# Side-chain replacements in a nanobody against a TlpA family reductase

The surface covered by the nanobody was a largely hydrophobic patch of strands, flanked by helices and loops, on a TlpA family protein disulfide reductase from Gammaproteobacteria. All structures and binding effects described here came from computation, not measurement.

Target: MDEELTDIKAMKGQTIVINFWATWCPPCRREMTSLEKLYLETKDKDIVVLAVNIGEDIETVFSFINSIEPSPTFPILFDTDALIMEQWNVIGLPTTYVVNPRGMIAYKAIGGREFNHPDILEKVINLKKN

Starting nanobody: QVQLVESGGGLVQAGGSLRLSCAASGYTDSILEVGWFRQAPGKEREGVAAMTLLFDSTLYADSVKGRFTISRDKGKNTVYLQMDSLKPEDTATYYCAATTYGRGGRFFNHWGQGTQVTVSS

In silico complex, binder last:
């Protein structure tokens, strides 16, 4: 896993929350608001939220994002052939990794979460110190 | 901020080729992905190709697979769309767009002004 994180190094010094999701995934949809809240509460703290869409085209994702309220404001990236999902050993959706400022996976969450919960926020923010 | 400038559009006969360029300037280290979109008169804007720079991954609309290739020159902060085997239905204004991270980052939140591609029969 860590040997396959080649381009994450361009974002060194930042904590990265990487969420794997799809529009057909009900728990992905349910957690989306809390992920947005995490992003908004942490974007001034060198914390980045990236949502990697699995196997869907631009138009499908664009239509979905514009149909939900509030619409997410974090970056959404594409893994159309599910190659990144495979490299990261993602076997179910949603799956979220938190990568520390040194480029190492610090946390993995399988299944939906309330990402703006104070306990999660504290863990993510405190990775900067390590 | 990030600024995007497209170039390389023009008139070409069916079966011909064009290469579009998207030159990025400003806070280019914040760019996570670049996409090409197009809009023909009377039609909605549609995605053509995209490249996720963070994961080095590419995506193409079905209508252009095998004919169009997205690529980049990391040293020049430039992303290209090579368009081969062009058809009249490829006629459109082509736009470059980028997704950035940081304050106000969002799904394709920076756009160029567009470049016209016209494919004649």
């Amino acid at each position: 896993m860590d040997e396959e994180l080649t381009d994450i190094k361009a974002m060194k010094g930042q904590t990265i929350v990487i969420n794997f999701w799809a529009t057909w995934c009900p728990p992905c949809r349910r957690e989306m608001t809390s992920l947005e809240k995490l992003y908004l509460e942490t974007k001034d703290k060198d914390i980045v939220v990236l949502a990697v869409n699995i196997g869907e085209d631009i138009e499908t994702v664009f239509s979905f994002i514009n149909s939900i309220e509030p619409s997410p404001t974090f970056p959404i990236l594409f893994d159309t052939d599910a190659l990144i999902m495979e490299q990261w050993n993602v076997i179910g959706l949603p799956t979220t990794y938190v990568v520390n400022p040194r480029g190492m996976i610090a946390y993995k969450a399988i299944g939906g979460r309330e990402f703006n919960h104070p306990d999660i926020l504290e863990k993510v923010i405190n990775l900067k110190k390590n | 901020q990030v600024q995007l400038v497209e170039s390389g559009g023009g008139l070409v006969q069916a079966g011909g080729s064009l290469r579009l360029s998207c030159a990025a300037s400003g806070y280019t280290d914040s760019i996570l992905e670049v996409g090409w979109f197009r809009q023909a008169p009377g039609k909605e804007r549609e995605g053509v190709a995209a490249m996720t720079l963070l994961f080095d991954s590419t995506l193409y609309a079905d209508s252009v697979k095998g004919r169009f290739t997205i690529s980049r020159d990391k040293g020049k902060n430039t992303v290209y769309l090579q368009m081969d085997s062009l058809k009249p239905e490829d006629t459109a204004t082509y736009y470059c767009a980028a997704t950035t991270y940081g304050r106000g980052g969002r799904f394709f939140n920076h756009w160029g002004q567009g470049t016209q591609v016209t494919v004649s029969s």

Residues are numbered sequentially along each chain, not by an antibody scheme. Initially, the binder's CDR1 lay against target L77, CDR2 reached target I84 and W88, and CDR3 spanned target M11, F62 and F78. Each candidate carried replacements in the working design, the best binder up to that point, and was compared with it.

## 1. G105->L/F107->L

Against the working design, the G105->L/F107->L variant lost on predicted affinity. Binder G105 had grazed target T73 and F74, while F107 had packed against target F62, I76 and F78. The variant could not be placed reliably, so lost glycine flexibility and altered packing both remained possible causes.

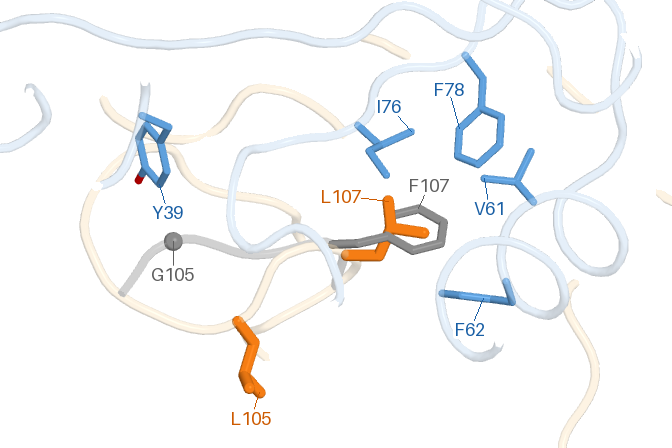
G105->L/F107->L near target F62, I76 and F78, with old side chains gray, new ones orange and target residues blue. The close-ups each come from a single predicted structure, whose polar contacts are dashed; the discussion ignores those that don't recur across predictions.

## 2. T99->G/F107->I

With T99->G/F107->I, the modelled association seemed to deteriorate. Binder T99 had only brushed target P75 and I76. Glycine might have loosened CDR3, or isoleucine might have fitted poorly between target F62 and F78, but no dependable structure emerged to decide the matter.

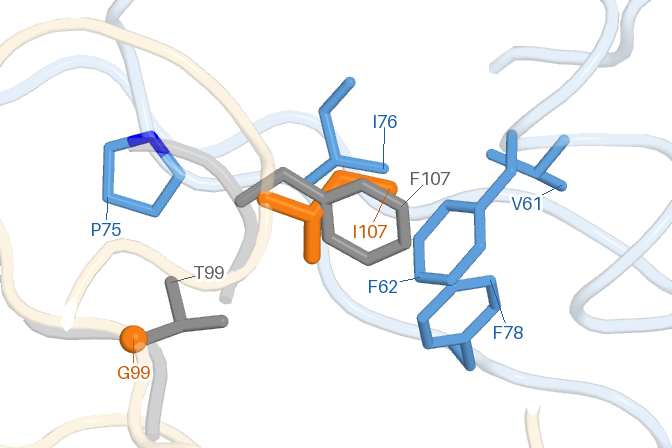
T99->G/F107->I beside target F62, P75, I76 and F78.

## 3. R103->K

With R103->K, the binder was predicted to hold the target about as firmly. The arginine had made only glancing contact with target K43, and the lysine found no lasting partner. Exchanging positive side chains at the rim apparently mattered little, and R103 stayed.

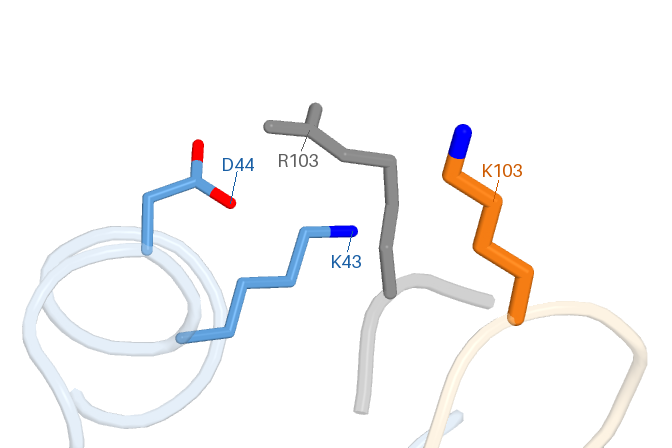
R103->K near target K43 and D44.

## 4. Y101->F/F107->V

Carrying Y101->F/F107->V, the binder formed a weaker computed interaction. Binder Y101 had packed against target M11 and hydrogen-bonded to Q14. The replacements removed its hydroxyl and shortened the side chain facing target F62 and F78. Either might have hurt, and the binding mode was left uncertain.

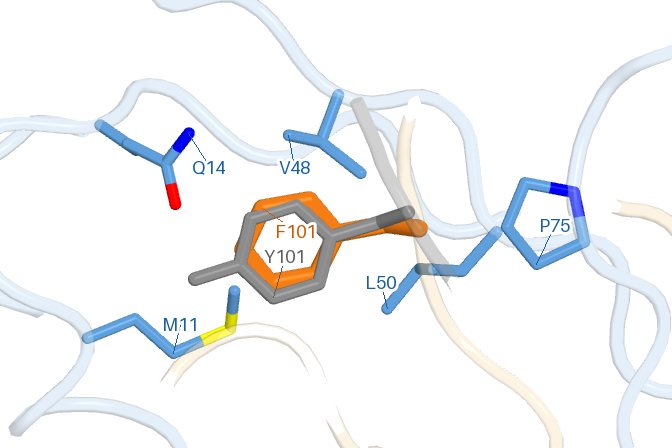
Y101->F beside target M11, Q14 and P75.

## 5. L32->F

Given L32->F, predicted binding dropped. The binder's leucine had nestled among target M11, P75 and L77. Phenylalanine is also hydrophobic, but its rigid ring may have been too large for that space; no trustworthy complex was obtained to confirm this.

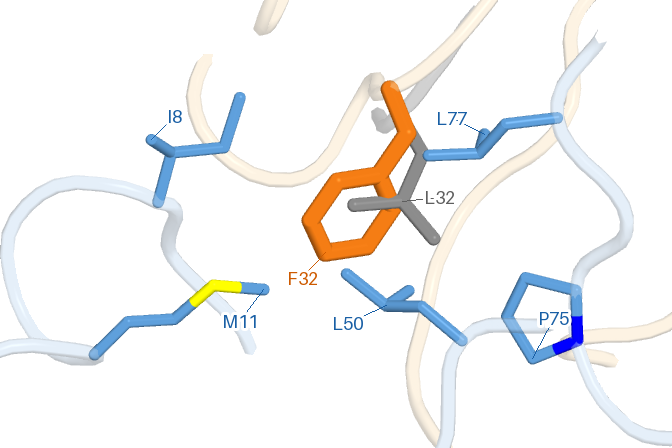
L32->F among target M11, P75 and L77.

## 6. S57->D

The S57->D variant lost to the working design on predicted affinity. Binder S57 had hydrogen-bonded to the backbone of target F78. Aspartate normally cannot donate a hydrogen bond, and would bring negative charge near target D79. Both were plausible penalties, although the variant's position remained unresolved.

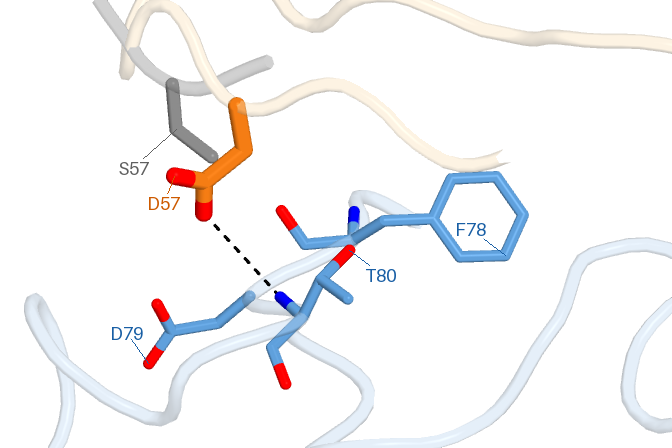
S57->D beside target F78, D79 and T80.

## 7. G102->F

With G102->F, the computed association seemed to worsen. The backbone of binder G102 had hydrogen-bonded to target Y39, and the variant had no well-defined placement. Glycine permits close approaches and unusual backbone angles, which a bulky ring may have prevented.

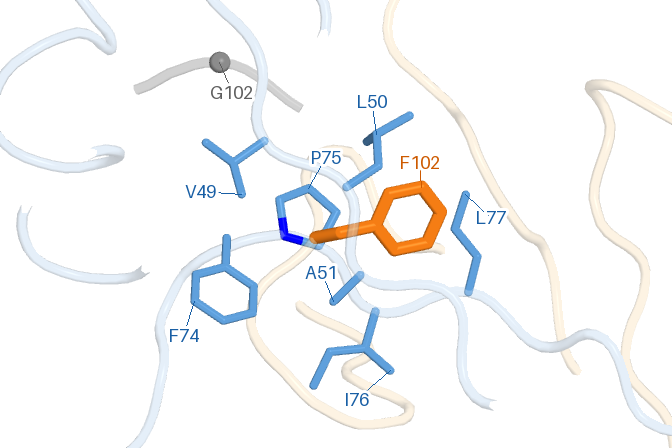
G102->F, laid onto the earlier design's pose, near target L50, F74, P75 and I76.

## 8. L32->A

With L32->A, the binder was expected to hold the target less firmly. No reliable geometry emerged, but a methyl group would hardly fill leucine's place among target M11, P75 and L77. Together with the phenylalanine result, this suggested a site suited to a medium-sized hydrophobic side chain.

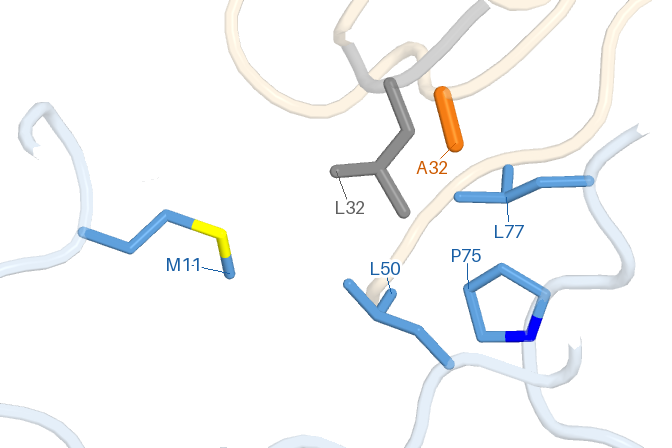
L32->A among target M11, P75 and L77.

## 9. Y101->D

Carrying Y101->D, the binder made a weaker predicted interaction than the working design. Aspartate removed the ring that had met target M11 and was probably too short to preserve the bond to Q14. Charge on this nonpolar surface may also have been costly, though the complex could not be modelled with confidence.

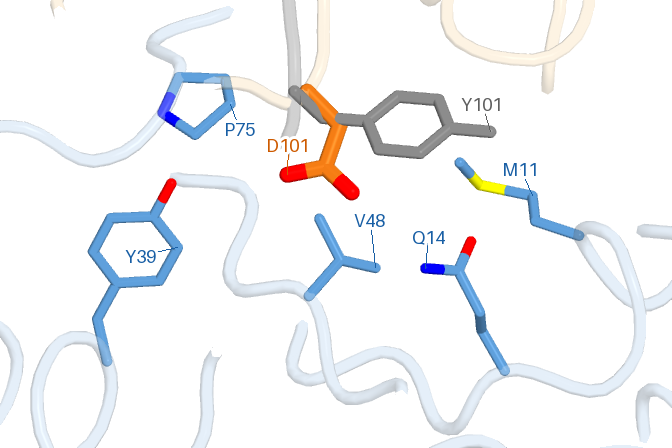
Y101->D near target M11, Q14 and V48.

## 10. L59->Q

Given L59->Q, predicted binding rose sharply. Binder L59 had packed against target I58, F78 and T80. Glutamine instead lay against target D79 and T80, hydrogen-bonding to D79 and to the backbone of T80 and D81. An amide, able to donate and accept hydrogen bonds, apparently suited this polar edge better.

Elsewhere, binder Y101 gained packing with target Y39 and P75 and a bond to the I47 backbone, while binder T52 lost contact with target L77 and F78. Q59 entered the working design.

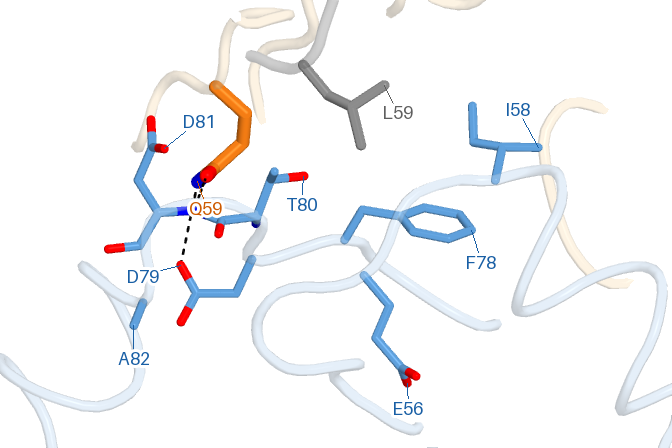
L59->Q beside target F78, D79, T80 and D81.

## 11. R106->P

Against the new working design, the R106->P variant won on predicted affinity. Binder R106 had touched target I65, P72 and T73 and hydrogen-bonded to N66 and S71. Proline gave these up, but kept the backbone-to-backbone bond with target I76 and packed against that residue, while binder F107 gained contact with target V61. The ring may have stiffened CDR3 in a favorable shape. P106 was retained.

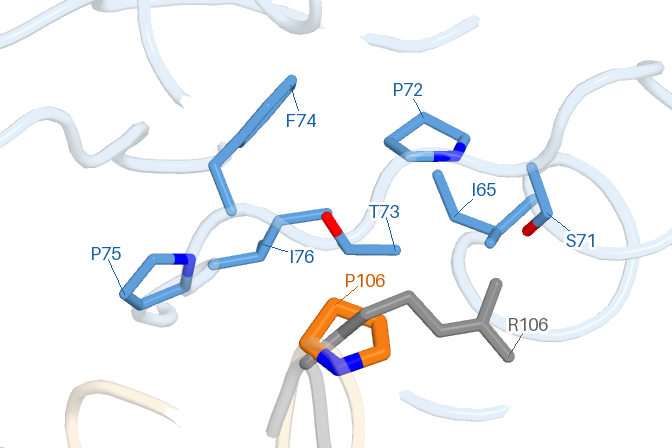
R106->P near target I65, S71, T73 and I76.

## 12. F55->Y

With F55->Y, the modelled association seemed to deteriorate greatly. Binder F55 had occupied a hydrophobic pocket formed by target I18, V52, L77, I84 and W88. Tyrosine kept only I84 and hydrogen-bonded to the target F78 backbone, while binder Q59 lost its bond to the target T80 backbone. The hydroxyl was probably unwelcome in the pocket, and its new bond did not seem to repay the lost packing.

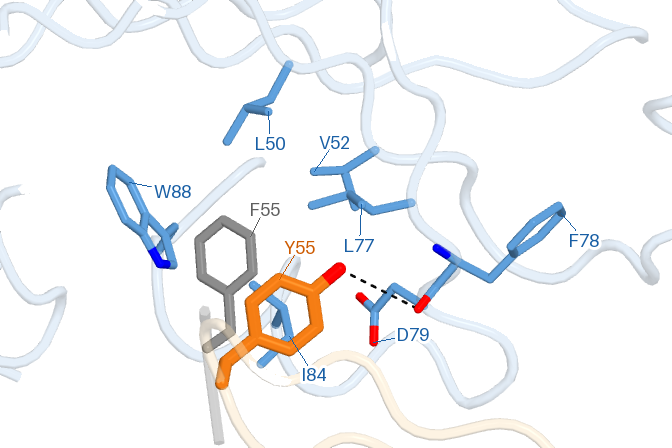
F55->Y among target V52, L77, F78, I84 and W88.

## 13. T99->V/Y101->I

With T99->V/Y101->I, the binder held the target less firmly in the model. Binder V99 packed against target P75, which threonine had merely skimmed. Binder I101 met target M11 and V48, but lacked tyrosine's contacts with Y39 and P75 and its bonds to the I47 and V49 backbone.

The whole binder shifted, drawing its F55 away from target I18 and W88 and bringing its E46 near the like-charged target E59. Losing tyrosine's anchorage was a plausible cause, but the two replacements were not separated.

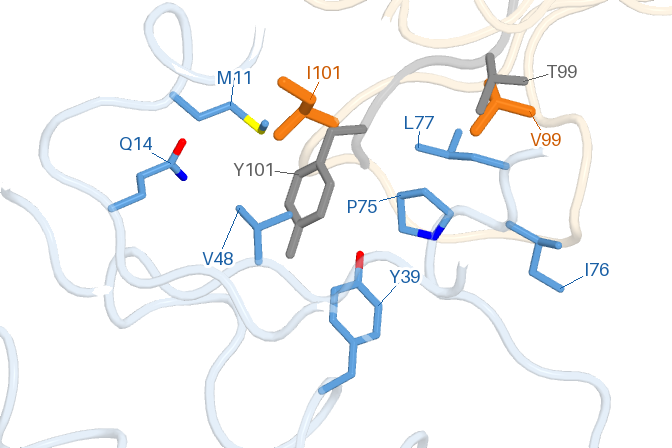
T99->V/Y101->I near target M11, Y39, V48 and P75.

## 14. L54->V/F107->M

Carrying L54->V/F107->M, the binder formed a stronger predicted interaction. Binder L54 had touched target I8 and M11, whereas valine met M11, L50 and L77. At binder position 107, methionine kept target V61, F62, I76 and F78 and exchanged I58 for I65. Binder L32 also reached target L50, although binder Q59 lost a hydrogen bond to target T80.

A compact valine and a flexible, unbranched methionine may have fitted these nonpolar surfaces more closely. Neither could be credited alone, and both were carried forward.

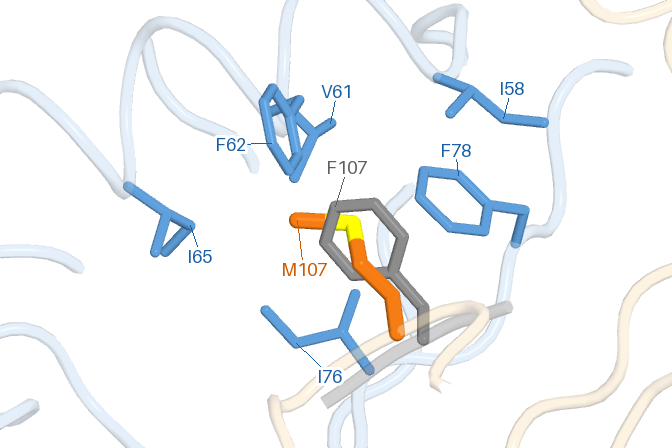
F107->M among target V61, F62, I65, I76 and F78.

## 15. F55->L

Given F55->L, computed binding dropped. Leucine kept target V52 and I84 but lost I18, L77 and W88, and renewed contacts from binder T52 to target L77 and F78 did not compensate. Considered alongside tyrosine, this suggested that the pocket needed both the size and the nonpolar character of phenylalanine.

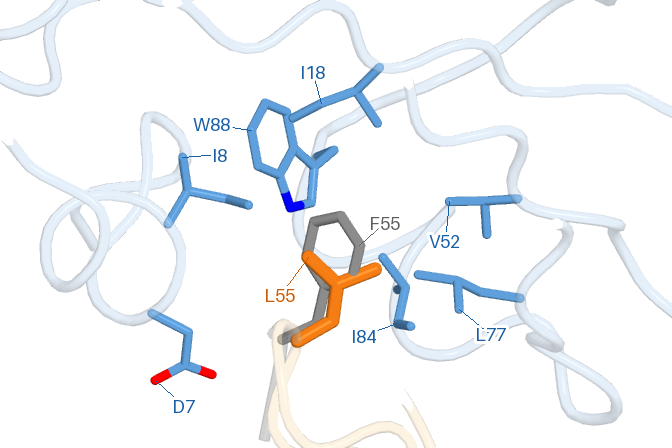
F55->L among target I18, V52, L77, I84 and W88.

## 16. D56->Y

The D56->Y variant roughly tied with the working design on predicted affinity. Binder D56 had no persistent target contact, and tyrosine only grazed target D7, so the position was probably peripheral. Binder T52 gained contacts with target L77 and F78, and binder F108 with target F62, without evident benefit. D56 stayed.

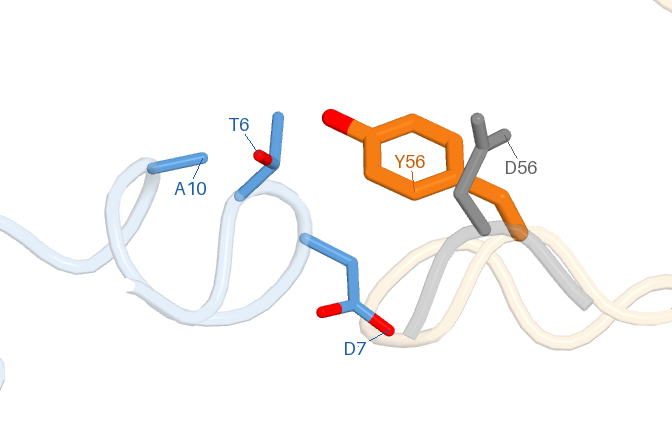
D56->Y near target T6, D7 and A10.

## The resulting design

The best design was candidate 14, carrying L54->V/L59->Q/R106->P/F107->M. It had a confidently modelled interface and was predicted to bind far better than the starting nanobody.

Final sequence: QVQLVESGGGLVQAGGSLRLSCAASGYTDSILEVGWFRQAPGKEREGVAAMTLVFDSTQYADSVKGRFTISRDKGKNTVYLQMDSLKPEDTATYYCAATTYGRGGPMFNHWGQGTQVTVSS

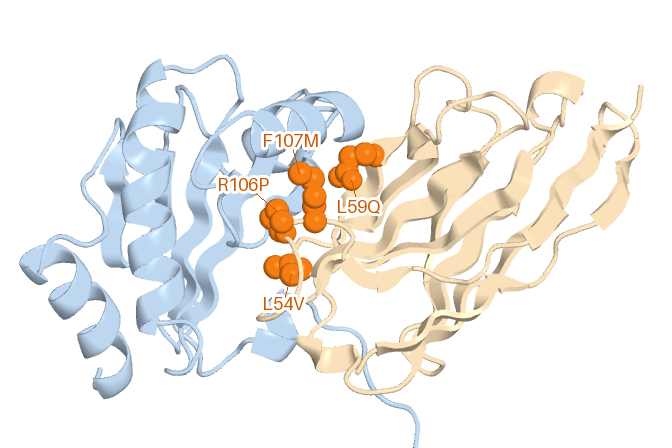
The final complex, with the target pale blue, the binder pale orange and side chains that differ from the start shown as orange spheres.

## What the target wants from a binder

The predictions favored fitted hydrophobic side chains on either side of the target's I76–D79 strand. On one side, binder F55 filled the pocket containing target I18 and W88, while L32 and V54 covered target L50 and L77. On the other, binder M107 lay among target V61, F62 and I65, with F108 against target I58 and F78. The case for valine and methionine rested on their joint replacement.

Hydrogen bonds to the target backbone appeared to secure this packing. The predictions favored tyrosine at binder position 101, reaching target I47 and V49, and proline at 106, paired with target I76. They most strongly rewarded glutamine at 59, which in the final model bonded to the target F78 backbone and lay against D79 and T80. Nearby, binder K65 formed a salt bridge with target D81.

The predictions argued against a hydroxyl or a smaller side chain at binder position 55, a ring or alanine at 32, aspartate at 57 or 101, and bulk at 102. Branched aliphatic residues at 107 fared poorly, though always with a second replacement and on the starting design. The changes tried at peripheral positions 56 and 103 offered no expected gain.